Mutating a minibinder against bacterial CheW

A lone cysteine, the only one in the bacterial chemotaxis protein CheW, sits just after a proline in a loop at the binding site. Nearby strands and a short helix add hydrophobic and polar side chains to this target surface. Our binder has 65 residues, forming three helices after a long opening loop. All structures and binding effects described here are computed, and none is measured.

Target sequence: MESMMSQEKNIYNNQNQESKQSILKQRARALAIQKDKKDQSVLSIETVEFVLSNELYAIELNYVREVYPLKGLTALPCTPPFVSGIINVRSQIVSIIDLKKFFELPDHDTDAKKRVIILHSNQMEFGILADEISGVRSIPADDIQMSMLTLQGIGSEYIKGVTEQRIVILDAEKILSDAKIVVHEEM

Starting binder: QSFPFFFLRGRNDRHRRQMREYLRELEFEGGRSAEEIFAAFRSKTDDKDILYFIYQLLRDILEEQ

Co-folded model of the target and the binder:
Amino acid sequence: MESMMSQEKNIYNNQNQESKQSILKQRARALAIQKDKKDQSVLSIETVEFVLSNELYAIELNYVREVYPLKGLTALPCTPPFVSGIINVRSQIVSIIDLKKFFELPDHDTDAKKRVIILHSNQMEFGILADEISGVRSIPADDIQMSMLTLQGIGSEYIKGVTEQRIVILDAEKILSDAKIVVHEEM
Amino acid sequence: QSFPFFFLRGRNDRHRRQMREYLRELEFEGGRSAEEIFAAFRSKTDDKDILYFIYQLLRDILEEQ
């Protein structure tokens, strides 16, 4: 019984999520191939894929320090609406930005608990809110197209491009370095 | 309302400076005393690291050099 139940669980998992499992297996193979052939990494970008307002976004992994649960959020009065507040991450105070409000995206009413993606560069660090984290994704540079930037409703200076799967690649360096973004949101 | 943005960890001095300017503007433009500001944060959180961070910044504002 235990042996049959273990086999049935394995089959059930494969059948229940075949398309997602296939994507994950493809990612695992691609990562293994890149590890064996270091030159291939120059042609693809590694990203963290996440959801905002039912749309897919990605940020280059180099700008992602970690993913953290959203807990203990302390609101900051008299800040622009896209400033959600501050949290304590292992004794370090991190500011949290709501990109849905920053980009003026639709915000559906939901009780879903969000995740924080802590972004960093040499000069800046803050967290952004994600409705959902999809995982790590390798995106070939050739798949990133600039031609549809004005149709995304987000200022083109914050977008590197869009894939055929409608994954919006954000320009994390521009987000992390552009104080004017916040000034434009104060109305 | 033109309050400063907040950044943390890669540039601790810059984040402290921007948060200090935010608190300074909250006091001057918002008409709140340092005591009122700190009390508001005490009502929002029990996190001692956050409260100490706010306290240090308010103290710096009051001590101006």

Each mutant alters the binder and is compared with the parent, the best design so far.

We begin with phenylalanine 5 to aspartate and aspartate 49 to serine. Phe5, in the opening loop, packs against target Val182 and Val183, while Asp49, in the third helix, hydrogen-bonds to target Asn88 and Ser91. Together, the mutations seem inconsequential for predicted binding, so the parent stays. Asp5 finds no steady partner and Ser49 only grazes the target. The binder shifts, gaining a hydrogen bond from its Asn12 to target Gln92 and separating its Arg9 from the like-charged target Arg65, which may offset the losses.

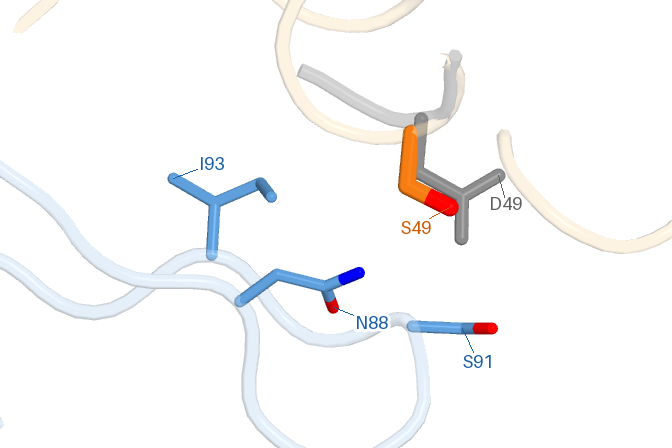
Aspartate 49 to serine near target Asn88, Ser91 and Ile93, with the old side chain gray, the new one orange and target residues blue. Throughout, dashed lines are the polar contacts of just the one model drawn; some don't hold up in repeat predictions, and the text doesn't count them.

Next comes phenylalanine 53 to tyrosine, in the third helix, where the ring rests on target Ile93. Binding is expected to increase greatly, and this mutant becomes the parent. Tyr53 keeps the same partner, but the binder repositions: its His15 also reaches Ile93, and its Arg9 leaves target Arg65. The added hydroxyl makes no evident hydrogen bond to the target, so the gain may come from the new placement.

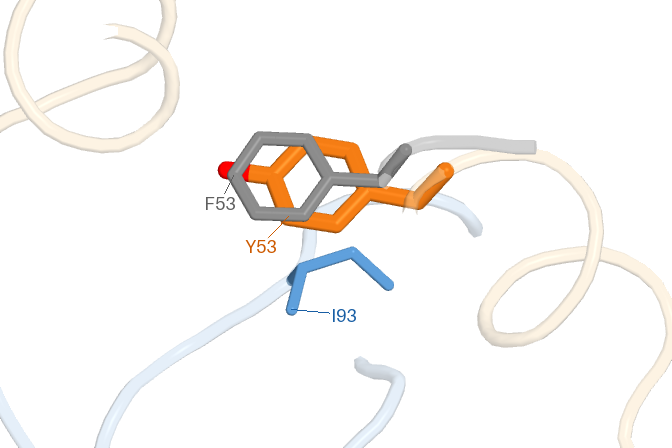
Phenylalanine 53 to tyrosine beside target Ile93.

Tyrosine 22 to aspartate alters the first helix. Tyr22 lies against target Leu76, Pro77 and Thr79 and hydrogen-bonds to the Pro77 backbone. Predicted affinity stands far below the parent's. The mutant cannot be placed reliably on the target, probably because a short, charged side chain replaces neither the ring's surface nor the hydroxyl's reach.

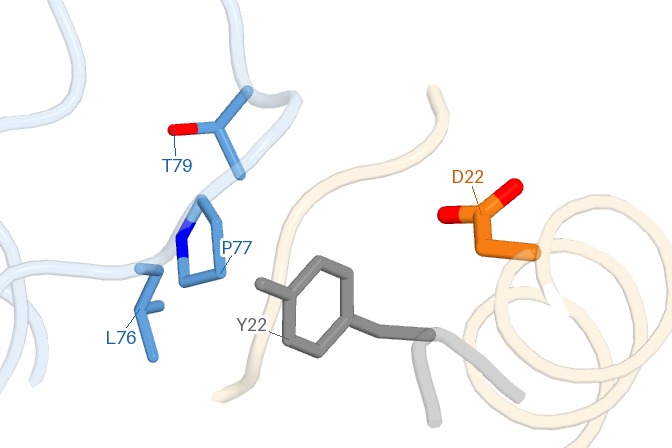
Tyrosine 22 to aspartate, laid onto the parent's pose, with target Leu76, Pro77 and Thr79.

Glycine 10 to valine adds a side chain where the opening loop brushes target Gln123 and Glu125. Owing to this mutation, the modelled complex weakens sharply. Val10 packs against target Met124, but the binder is displaced. The loop may need the small size or backbone freedom of glycine.

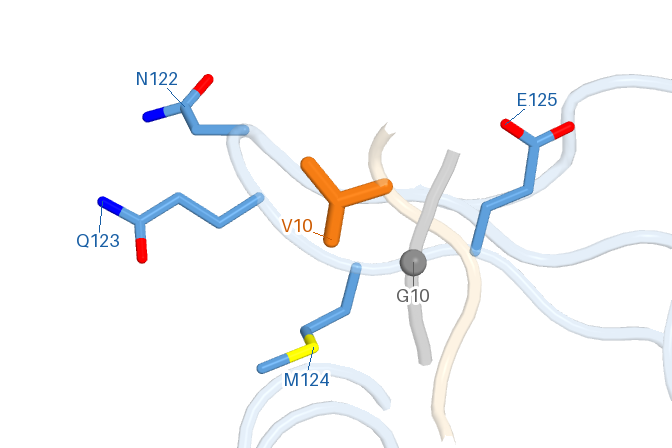
Glycine 10 to valine near target Asn122, Gln123, Met124 and Glu125.

Arginine 9 to tyrosine is paired with aspartate 47 to alanine. Arg9 now leans on target Met124 and Val182, and Asp47, just before the third helix, hydrogen-bonds to target Asn88. The pair seems highly unfavorable to predicted binding, and no dependable pose emerges. The ring might crowd the loop, or the lost hydrogen bond might matter; we cannot separate the two.

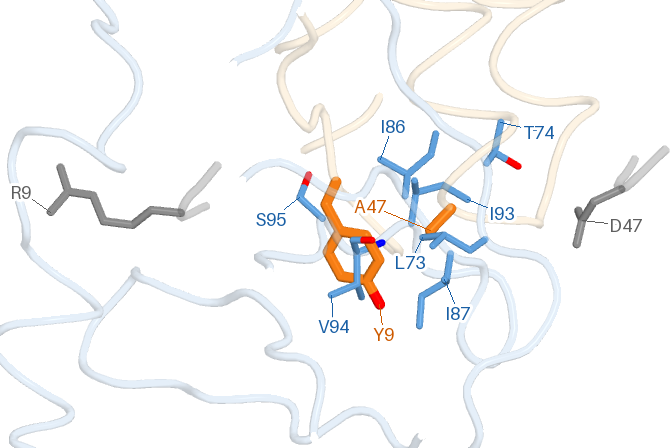
Arginine 9 to tyrosine and aspartate 47 to alanine, laid onto the parent's pose, with target residues including Thr74, Ile87 and Ile93.

Another mutant combines arginine 9 to glycine with lysine 44 to glutamine. Arg9 has the contacts just described, while Lys44, in the second helix, touches target Thr74. Binding is expected to increase, and both mutations enter the parent. Gly9 and binder Arg11 form backbone-to-backbone hydrogen bonds with target Glu125 and Gln123, respectively. Gln44 touches target Thr74 and Ala75 and bonds to the Ala75 backbone, although binder Thr45 loses Thr74. Both mutations plausibly help by engaging the target's main chain, but neither is tested alone.

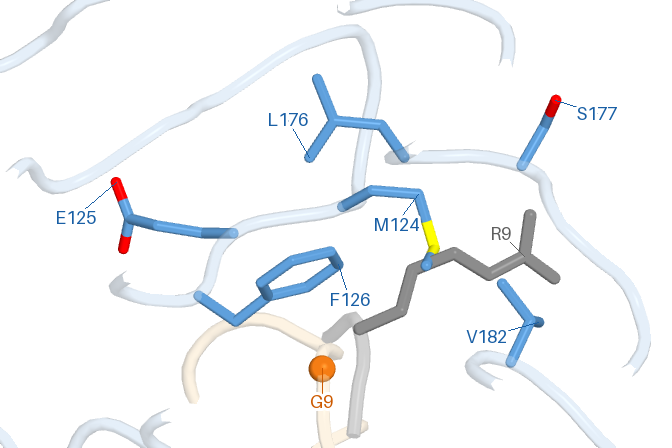
Arginine 9 to glycine near target Met124, Glu125, Phe126 and Val182.

Tyrosine 22 to threonine replaces the ring that covers target Leu76 and Thr79 and bonds to the Pro77 backbone. Computed affinity falls far below the parent's. Thr22 barely reaches target Pro77 and Thr79, and binder Ile50 loses target Ile87. A hydroxyl on so short a side chain is apparently no substitute.

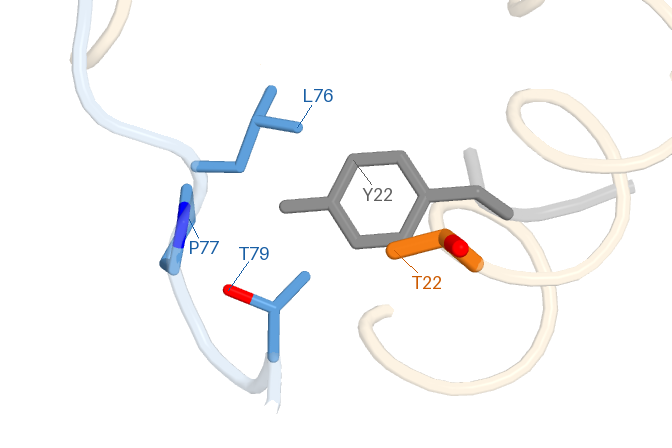
Tyrosine 22 to threonine beside target Leu76, Pro77 and Thr79.

Arginine 32 to tyrosine changes the loop between the first two helices, which skims target Pro77 and Cys78. The modelled complex holds about as before, and the parent is kept. Tyr32 has no lasting contact, suggesting a peripheral position. A new salt bridge from binder Arg14 to target Glu185 brings no evident benefit.

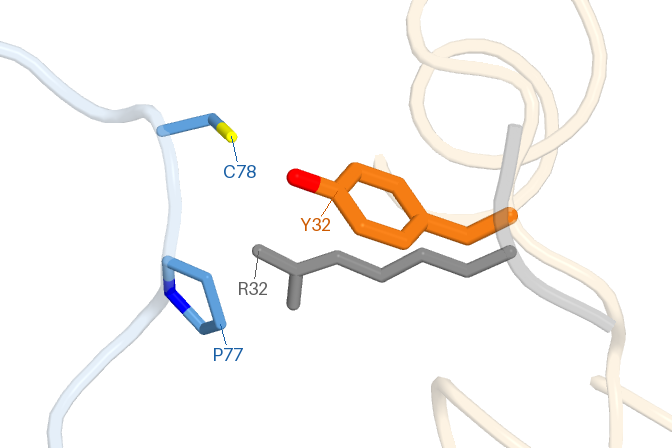
Arginine 32 to tyrosine near target Pro77 and Cys78.

Now take arginine 32 to alanine with tyrosine 53 to isoleucine. Arg32 skims the cysteine loop, and Tyr53 rests on target Ile93. The combination seems unfavorable to predicted binding. Ala32 has no steady contact and Ile53 still meets Ile93, but the backbone bonds of binder Gly9 and Arg11 disappear, as does the packing of binder Met19 on target Leu76. Since position 32 tolerates another change, suspicion falls on position 53, without proof.

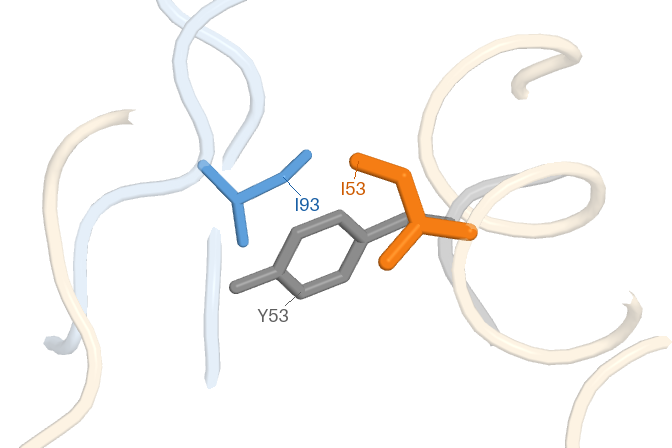
Tyrosine 53 to isoleucine beside target Ile93.

Arginine 11 to glutamine removes a charge from the opening loop. Arg11 forms a salt bridge with target Glu125, besides its backbone bond to Gln123. Binding is expected to stay level, so Arg11 remains. Gln11 keeps only the packing against Glu125. The lost interactions may be worth little, as is common where water competes for polar groups.

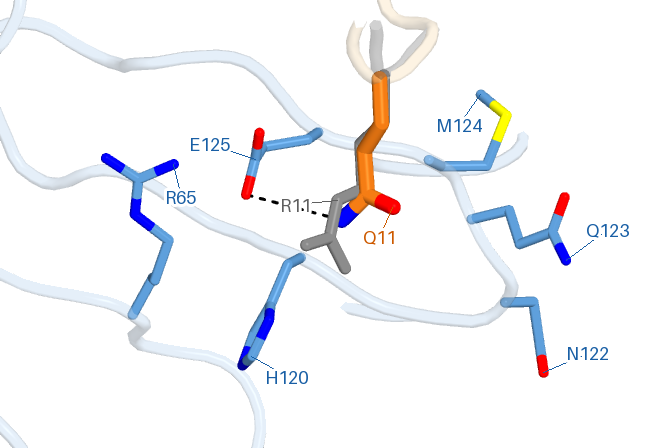
Arginine 11 to glutamine near target Asn122, Gln123, Met124 and Glu125.

Histidine 15 to glycine strips a first-helix side chain that touches target Ile93 and hydrogen-bonds to Ser95. Predicted affinity stands about level with the parent's, and the mutation is not kept. Gly15 makes no steady contact, but the opening loop may compensate: binder Ser2 meets target Thr79, binder Phe3 pairs backbones with target Cys78, and binder Leu8 reaches target Leu76.

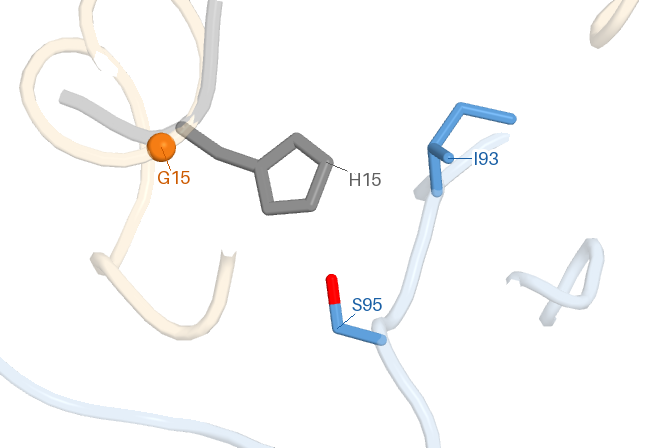
Histidine 15 to glycine near target Ile93 and Ser95.

Aspartate 49 to asparagine neutralizes the partner of target Asn88 and Ser91. The computed complex is about as stable as before, leaving the parent unchanged. Asn49 touches both residues but bonds only to Ser91, while binder Phe3 and Arg11 gain bonds to the target backbone at Cys78 and Asn122. The negative charge appears dispensable.

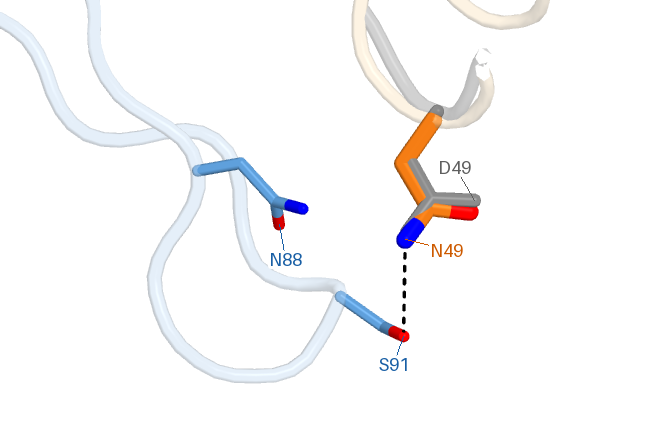
Aspartate 49 to asparagine beside target Asn88 and Ser91.

Phenylalanine 3 to arginine comes with arginine 14 to lysine. Phe3 grazes target Cys78 and His184, and Arg14, in the first helix, grazes target Gln123 and Met124. The pair seems to make no difference to predicted binding and is set aside. Arg3 only brushes His184, while Lys14 packs against Met124. Both positions probably lie on the rim of the interface.

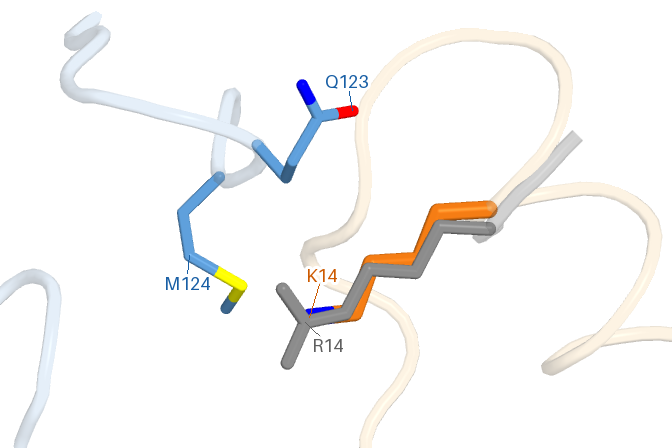
Arginine 14 to lysine near target Gln123 and Met124.

Phenylalanine 6 to leucine trims a loop residue in light contact with target Val182 and His184. Binding is expected to match that of the parent, which we retain. Leu6 still grazes His184, and the ring presumably buries too little surface to be missed.

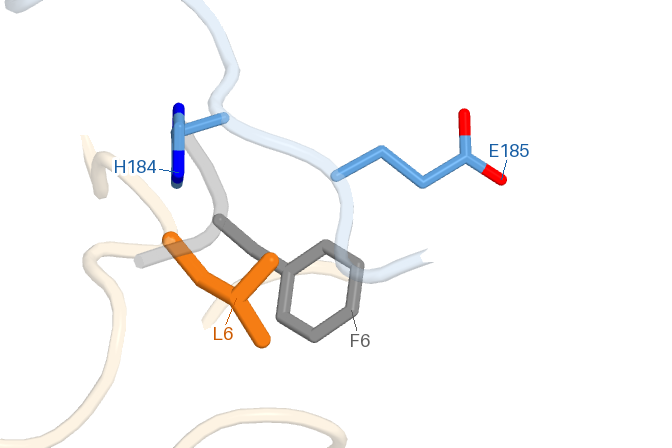
Phenylalanine 6 to leucine near target His184 and Glu185.

Aspartate 49 to threonine again changes the residue bonded to target Asn88 and Ser91. Predicted affinity stands level with the parent's, and Asp49 stays. Thr49 touches both residues without bonding to either. With the serine and asparagine mutants, this suggests that various small polar side chains fit here.

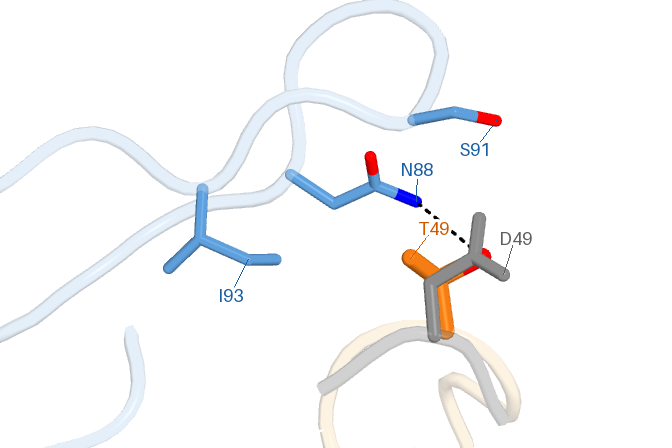
Aspartate 49 to threonine near target Asn88, Ser91 and Ile93.

Proline 4 to leucine is joined by tyrosine 53 to arginine. Pro4 lightly touches target His184, and Tyr53 lies on target Ile93. Owing to these mutations, the modelled complex weakens greatly. Leu4 only skims target Val183 and His184. Arg53 still touches Ile93, yet binder Leu8 loses its backbone bond to target Ser95, and binder Arg11 and Met19 lose target Gln123 and Leu76. A flexible, charged side chain may seat the helix poorly, though freeing the loop of its proline could also contribute.

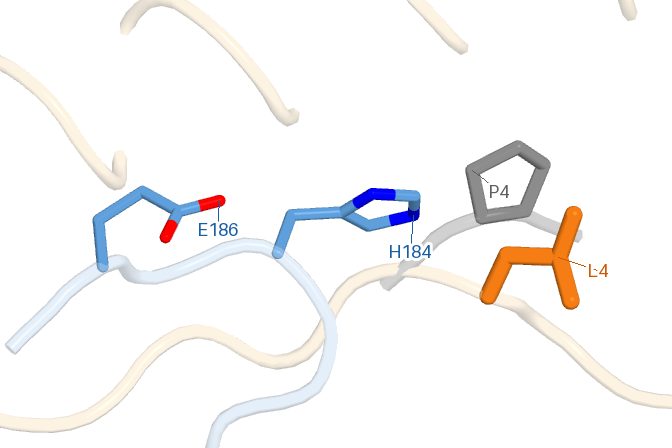
Proline 4 to leucine near target His184 and Glu186.

Tyrosine 22 to glutamate puts a longer acid in place of the ring spanning target Leu76, Pro77 and Thr79. This seems strongly unfavorable to predicted binding. Glu22 touches target Cys78 instead, the binder shifts, and its Leu8, Gly9 and Arg11 all lose their backbone bonds to the target. As with aspartate and threonine, the likely cost is the missing ring and its hydrogen bond.

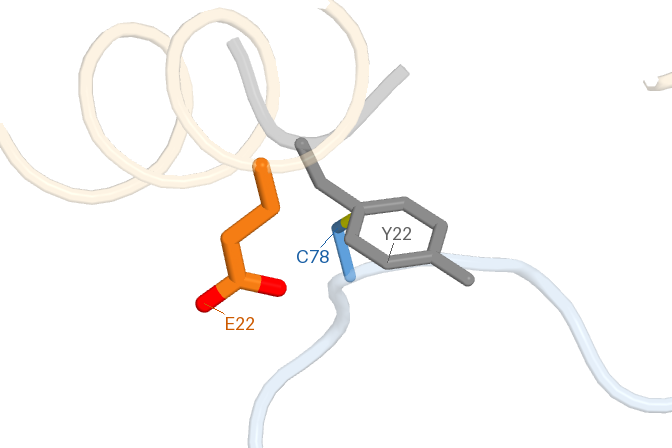
Tyrosine 22 to glutamate near target Cys78, with the old binder laid onto the new pose.

The best design carries phenylalanine 53 to tyrosine, arginine 9 to glycine and lysine 44 to glutamine. It is predicted to bind far better than the starting binder, with a confidently modelled interface.

Final binder: QSFPFFFLGGRNDRHRRQMREYLRELEFEGGRSAEEIFAAFRSQTDDKDILYYIYQLLRDILEEQ

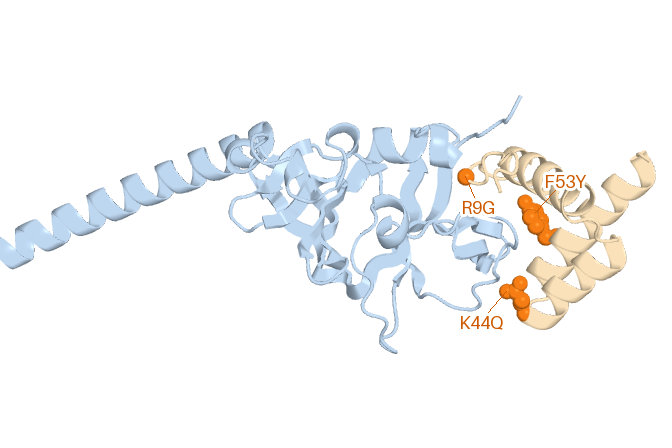
The final complex, with the target pale blue, the binder pale orange and side chains that differ from the start as orange spheres.

For this target, the predictions favor tyrosine at binder position 22, covering the target's cysteine loop and bonding to its Pro77 backbone, and tyrosine at 53, against target Ile93. They also favor glycines at binder positions 9 and 10, in a loop that pairs with the target backbone at Gln123 and Glu125, together with glutamine at 44 reaching target Ala75. Binder Met19, Leu26, Phe41 and Ile50 supply further hydrophobic packing, and Asp47 bonds to target Asn88, though none is tested alone.

Binder position 49 accepts small polar residues, and positions 3, 6, 11, 14, 15 and 32 tolerate the replacements tried. The predictions argue against short or acidic side chains at 22 and valine at 10. Less firmly, because these come in pairs, they also discourage isoleucine or arginine at 53, and tyrosine at 9 combined with alanine at 47.